User: The target is a DUF6445 family protein from Xenorhabdus bovienii.

Target sequence: MSYINEDVSASCPKPDGFAQGKFRIAVANDNEKRRDNVHVDQQKYSGIVYLAPNSLCKGGVAFYKHEKTGEIFFNKTVIQSEEFPTFGGDDFHKRVLSYFKDADNWEKIGEIPMRFNRAVIIMARVFHGSTGIFGDSMENGRLTQHFEFYTNDN

Starting minibinder sequence: LKIRLYFLGRAEDAPFSPPDGSENSPERKRRAKELIERLREILSKPNITDEDLLEIMKILAELAEINNGSAREEGNGSEHSMPVFVIDLN

Computed backbone of the complex, before any changes:
Amino acid sequence: MSYINEDVSASCPKPDGFAQGKFRIAVANDNEKRRDNVHVDQQKYSGIVYLAPNSLCKGGVAFYKHEKTGEIFFNKTVIQSEEFPTFGGDDFHKRVLSYFKDADNWEKIGEIPMRFNRAVIIMARVFHGSTGIFGDSMENGRLTQHFEFYTNDN
Amino acid sequence: LKIRLYFLGRAEDAPFSPPDGSENSPERKRRAKELIERLREILSKPNITDEDLLEIMKILAELAEINNGSAREEGNGSEHSMPVFVIDLN
Repeated sequence: MSYINEDVSASCPKPDGFAQGKFRIAVANDNEKRRDNVHVDQQKYSGIVYLAPNSLCKGGVAFYKHEKTGEIFFNKTVIQSEEFPTFGGDDFHKRVLSYFKDADNWEKIGEIPMRFNRAVIIMARVFHGSTGIFGDSMENGRLTQHFEFYTNDN
Repeated sequence: LKIRLYFLGRAEDAPFSPPDGSENSPERKRRAKELIERLREILSKPNITDEDLLEIMKILAELAEINNGSAREEGNGSEHSMPVFVIDLN
């Protein structure tokens, strides 16, 4: 569960919607691969700073369109579309996760290559996912710093 | 410092462009330049505060509005177009 409801960094919005920057390291042996899946985030805006050395950088962040609706962000049109998981039941999280993992639901529409000291700022509810998988340690993994901005309207 | 702006969901082939308002009125171009200079000033600080981060987001939102307004007037505007900023820090 790497989308909105499972993101620990989204648990405590500030009055002005500002979130704390935190560092993450991902390696190729990450069993869950949550950042590689298409997803959306709970916050209004996200900032990601890439901090891996350029010699290690692979891929970046890709953006997607929802095939059935043509939408690029998570909204009522997507939720109400045919085959999108219906809310309810103990397995709702799993059904949503499976939907997002199914490549047939998504068309890749762009990618920002990873580079050392590059910041990418997005509206966090667009469909996106990481494309670079590399490293096997804290020293050679994908190092990123994350910024999350919330609005008062939550 | 290089700042580039995309609008996802548009049928445009040039995803990287400076958010300098070059396709806008002289007033909007001046405003975009002011915002870019302020952004450079903030990003040059040795320590960026929470208040600085909020100001950065306000600057980026206004830059996106300046550059999106021109595209909307051309009939390609959509509420589905979403800005993406790419900032190569020094």

Expert: All structures and binding changes here are computed predictions, not lab measurements.

User: Does changing the binder's L to I at position 8, L to A at 60, H to D at 80 and V to E at 84 leave binding unchanged?

Expert: No, predicted binding drops sharply, and the candidate has no reliable pose. In the starting design, binder L8 and V84 rest against target F63, and binder L60 against target I121. A charge at 84 and a smaller side chain at 60 plausibly disrupt this hydrophobic packing.

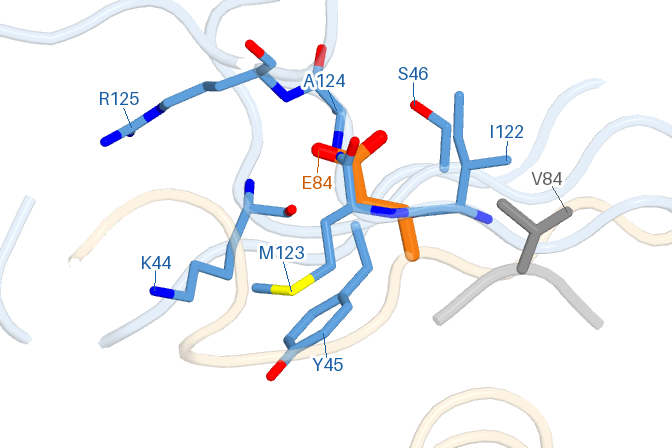
V to E at 84, overlaid on the earlier pose near target I122 and M123, with the old side chain gray, the new one orange and target residues blue. Dashes in these pictures mark polar contacts in a single prediction; the text goes by what most predictions agree on, which may be fewer bonds.

User: Is the variant with L to S at position 8 and E to M at 79 a stronger binder?

Expert: No, it is predicted to be much weaker, with no dependable pose. Binder E79 only grazes target F73, whereas small, polar serine probably cannot replace binder L8 against target F63. Neither substitution is tested alone.

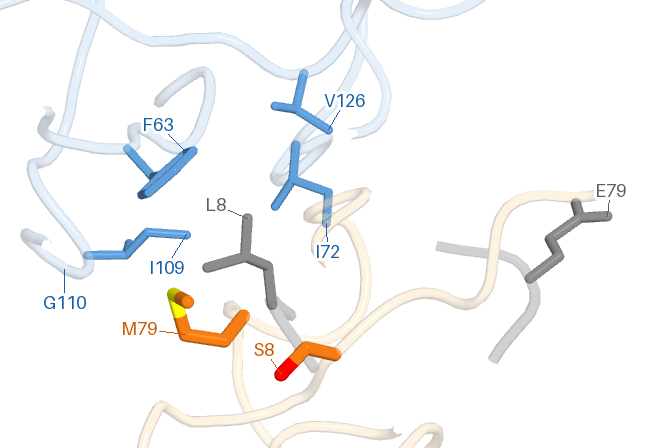
L to S at 8 and E to M at 79, overlaid on the earlier pose near target F63 and I72.

User: What is the expected effect of L to F at position 53, L to I at 60 and I to Y at 87?

Expert: They are expected to diminish binding greatly, leaving the pose uncertain. Binder L53 sits against target F147 and F149, while binder I87 pairs its backbone with target A119 and touches target I121. Aromatic rings may crowd these sites. The starting design remains the current lead.

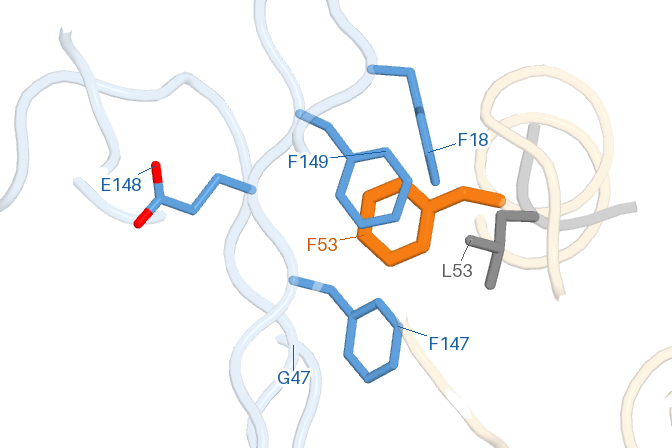
L to F at 53, overlaid on the earlier pose near target F147 and F149.

User: Do L to W at position 8, M to L at 82 and V to I at 86 leave binding unchanged?

Expert: No, predicted binding falls steeply, and no pose is trustworthy. Binder M82 originally nestles among target I72, F73, M123 and V126, and binder V86 meets target I112 and R118. All the replacements are hydrophobic, so shape may be the problem, perhaps tryptophan's bulk beside target F63.

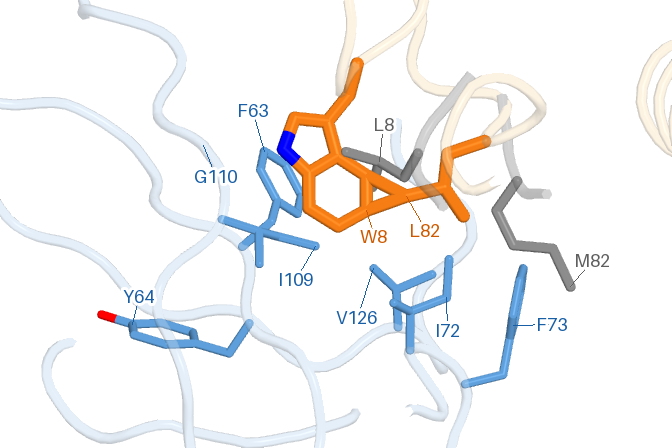
L to W at 8 and M to L at 82, near target F63, I72 and F73.

User: Does the variant with L to V at position 53 and L to R at 54 bind more strongly?

Expert: No, it is predicted to be weaker. The shorter binder V53 keeps target F149 but trades F147 for Q20, and binder R54 finds no lasting partner. The pose shifts and binder M57 leaves target I121, suggesting a poorer fit for the helix.

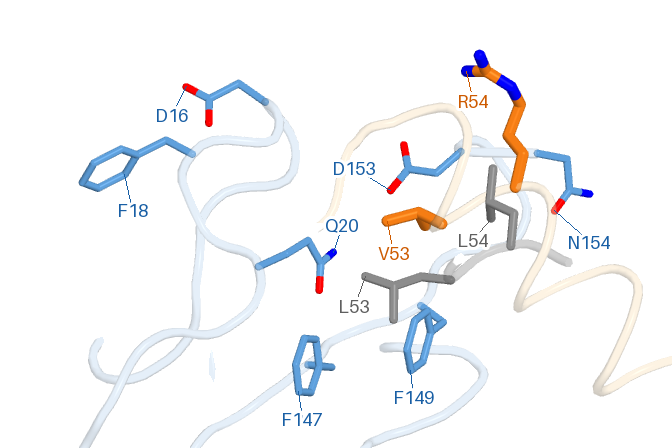
L to V at 53 and L to R at 54, near target Q20, F147 and F149.

User: What should I expect from R to Y at position 4 and L to I at 60?

Expert: Binding is expected to diminish. Replacing binder R4 removes a like charge near target R118, and binder I60 still touches target I121, so the local contacts do not explain the decline. The pose moves, however, separating binder L53 from target F149 and binder M57 from target Y45.

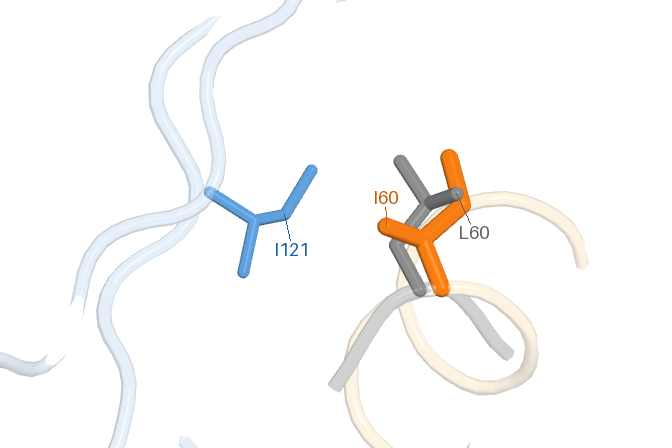
L to I at 60 beside target I121, with the old binder overlaid on the new pose.

User: Is binding unchanged by L to H at position 35, M to F at 57, N to Y at 67 and M to I at 82?

Expert: No, predicted binding goes up, and this candidate becomes the current lead. In the binder's second helix, M57 touches target Y45, I121 and F149; with the pose shifted, F57 reaches target G47, I48, V49, A119, F147 and F149. Its ring plausibly fills this hydrophobic pocket better, though the credit cannot be separated. Binder I82 keeps most of methionine's partners, while H35 and Y67 make no lasting target contact.

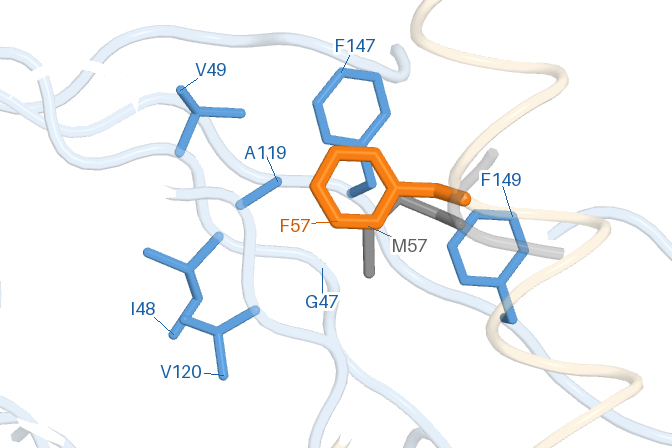
M to F at 57 among target V49, F147 and F149, with the old binder overlaid on the new pose.

User: Is the candidate with K to F at position 58, A to V at 61, E to Q at 73 and N to Y at 76 stronger?

Expert: No, it is modelled as weaker. Binder Q73 loses glutamate's salt bridge to target R125 and its contacts with target F73 and N75, a likely cost. Binder V61 also loses target V8, while binder F58 merely retains target F149 and binder Y76 engages nothing.

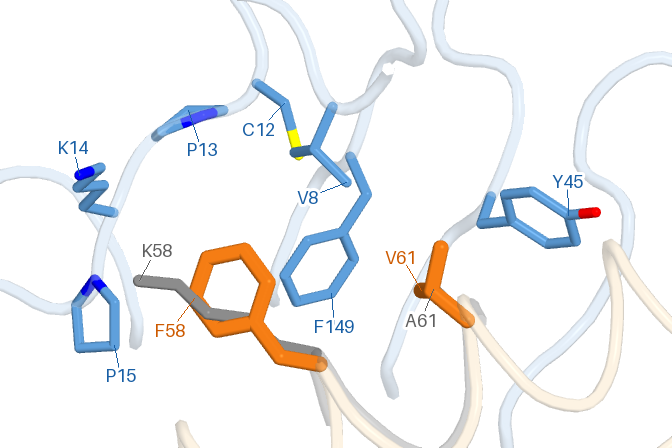
K to F at 58 and A to V at 61, near target V8, Y45 and F149.

User: What is the expected effect of E to N at position 65 and N to Y at 90?

Expert: They are expected to reduce binding. Binder N65 still hydrogen-bonds to target K44 and Y45 but, being neutral, gives up the salt bridge to K44. Binder Y90 adds a hydrogen bond to target R115, which apparently does not compensate.

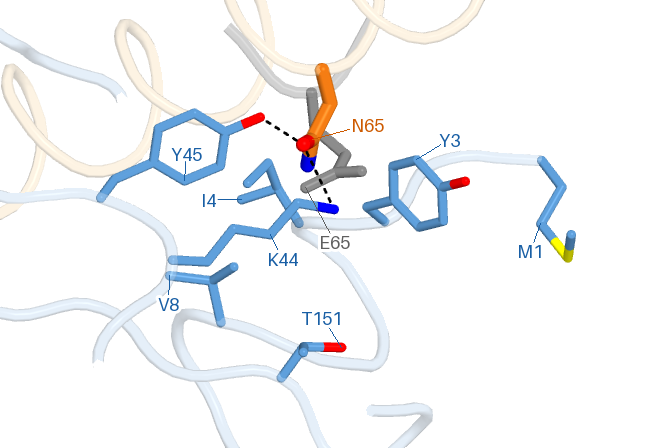
E to N at 65, near target K44 and Y45.

User: Do N to I at position 76, I to M at 87 and D to Q at 88 leave binding as it is?

Expert: No, predicted binding goes far down, without a credible pose. In the current lead, binder D88 forms salt bridges with target R115 and R118, which glutamine cannot do. Methionine may also support the binder's strand less well than the beta-branched I87.

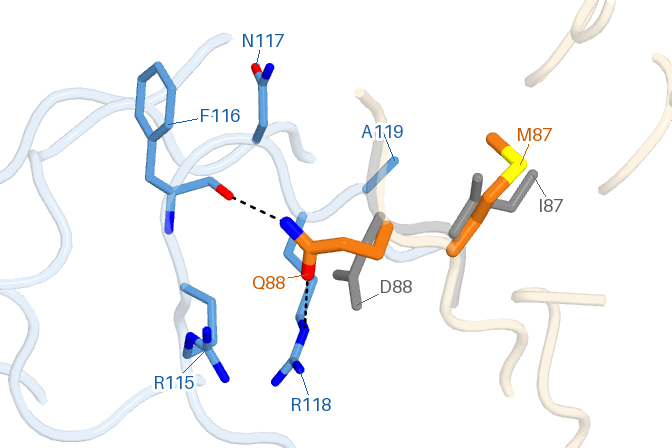
I to M at 87 and D to Q at 88, near target R115, R118 and A119.

User: Do F to E at position 57, K to L at 58 and E to R at 62 make a stronger binder?

Expert: No, the prediction is a far weaker one. Binder E57 leaves most of the phenylalanine's pocket and contacts target F149 and Y150, as one might expect of a charge avoiding hydrophobic surroundings. The pose shifts, and binder positions 58 and 62 lose target F149 and V8, respectively.

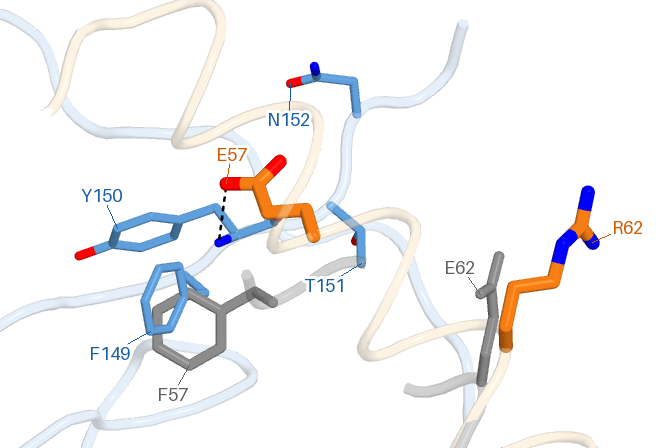
F to E at 57 and E to R at 62 near target F149 and Y150, with the old binder overlaid on the new pose.

User: What is expected of L to S at position 1 and F to I at 85?

Expert: They are expected to enhance binding, and both carry into the current lead. Binder position 1 has no stable target contact either way, and binder I85 keeps phenylalanine's backbone hydrogen bond and packing with target I121. Isoleucine suits strands, but the contacts do not explain the gain.

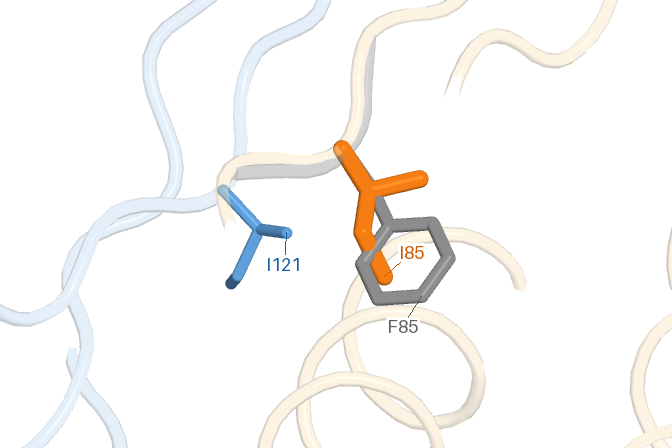
F to I at 85, beside target I121.

User: Does binding stay the same with Y to P at position 6, E to D at 62 and E to D at 73?

Expert: No, predicted binding drops heavily, and the binder adopts a different pose. Binder position 6 loses target I112, 62 loses target V8, and 73 loses target F73, N75 and R125. Proline may disrupt the binder's first strand, and aspartate keeps the charge but may lack the reach.

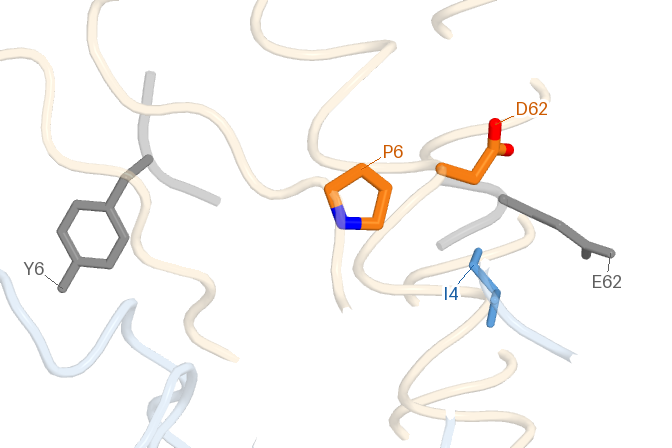
Y to P at 6 and E to D at 62, with target I4 drawn and the old binder overlaid on the new pose.

User: Is the variant with Y to R at position 6, R to P at 38 and E to M at 65 stronger?

Expert: No, it is predicted to be far weaker, and its pose is unresolved. Arginine replaces the ring lying on target I112, and methionine cannot reproduce binder E65's salt bridge to target K44. Binder position 38 has no regular target partner, but proline could distort its helix.

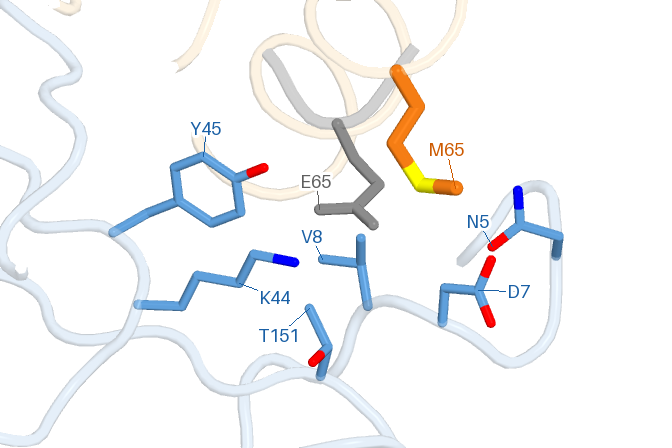
E to M at 65, overlaid on the earlier pose near target K44 and Y45.

User: What is the expected effect of I to F at position 85 and L to Q at 89?

Expert: Binding is expected to diminish greatly. Binder F85 retains the contacts with target I121, and binder Q89 stays paired with target N117 but no longer touches target A119. Losing that hydrophobic contact may matter, as may undoing the earlier substitution at 85, but such small contact changes hardly explain the size of the drop.

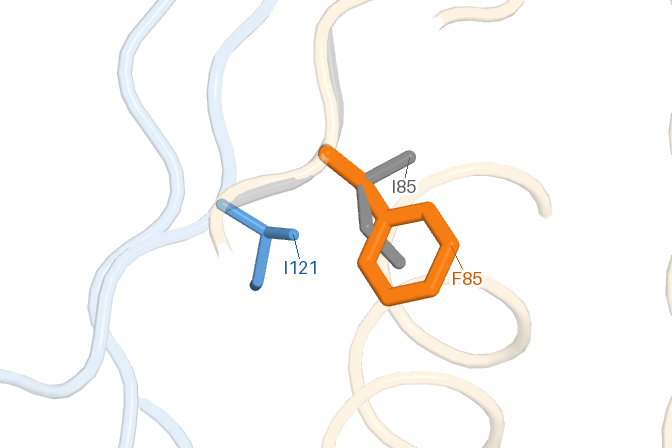
I to F at 85, beside target I121.

User: Do Y to M at position 6, N to L at 68, I to F at 82 and D to Q at 88 leave binding unchanged?

Expert: No, predicted binding falls a long way. Binder L68 and F82 gain hydrophobic neighbors, including target I121 and F63, respectively. But the pose shifts, binder M6 loses target I112, L68 gives up a hydrogen bond to target Y45, and binder Q88 swaps its salt bridge with target R118 for hydrogen bonding. The extra packing apparently cannot offset this.

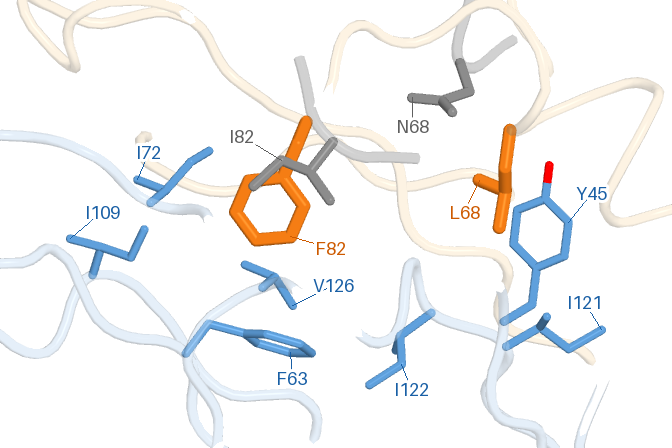
N to L at 68 and I to F at 82, near target Y45, F63 and I121.

User: Is the candidate with Y to F at position 6, D to T at 50 and I to V at 87 a stronger binder?

Expert: Yes, it is predicted to be stronger and becomes the current lead. Binder F6 keeps a ring on target I112, binder V87 preserves the backbone bond to target A119, and binder T50 just brushes target Q145. Elsewhere, binder L54 regains target F149 and binder I82 regains target F73. The fit may be subtly better, but no single substitution can be credited.

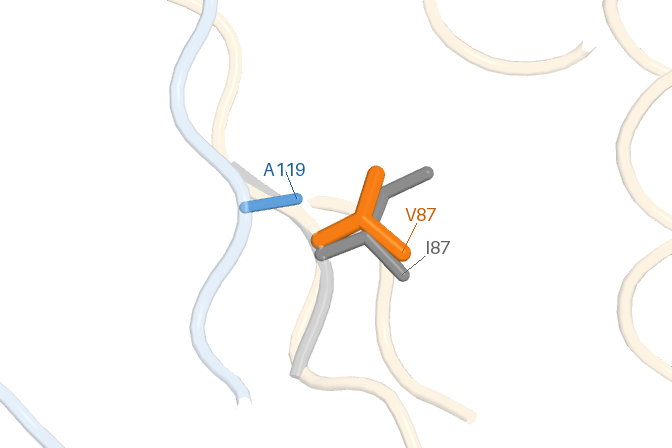
I to V at 87, beside target A119.

User: Which design is best overall, and what does this target want?

Expert: That last candidate is best, with a confidently modelled interface and far better predicted binding than the start. It carries the substituted residues S1, F6, H35, T50, F57, Y67, I82, I85 and V87.

Final sequence: SKIRLFFLGRAEDAPFSPPDGSENSPERKRRAKEHIERLREILSKPNITTEDLLEIFKILAELAEIYNGSAREEGNGSEHSIPVIVVDLN

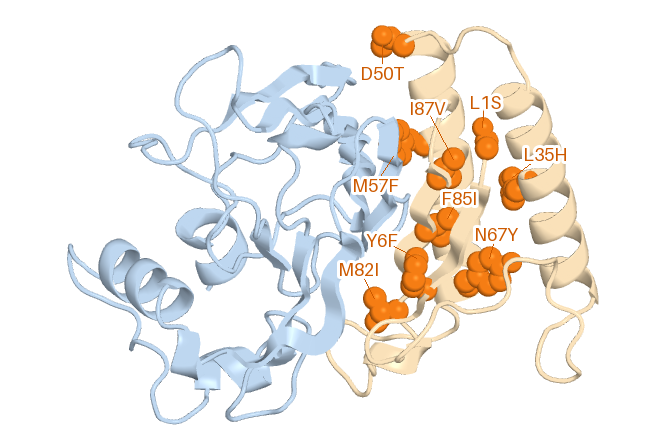
The final complex, with the target pale blue, the binder pale orange and side chains that differ from the start as orange spheres.

The predictions favor a binder whose positions 85, 87 and 89 pair through the backbone with target I121, A119 and N117, with beta-branched side chains at 85 and 87 and leucine at 89. Alongside, they favor a hydrophobic helix face, with binder F57 in the pocket lined by target V49, F147 and F149, flanked by binder L53 and L54. An aromatic ring at binder position 6 covers target I112, binder L8 and V84 cover target F63, and binder I82 meets target I72, F73 and M123.

Around this core, they favor acidic side chains: binder E65 for target K44, E73 for target R125 and D88 for target R118. Candidates that neutralize or shorten these acids, put charges on the hydrophobic patches, replace binder L8 or introduce proline into a helix or strand all have lower predicted binding. Because the substitutions come in groups, each of these preferences is an inference.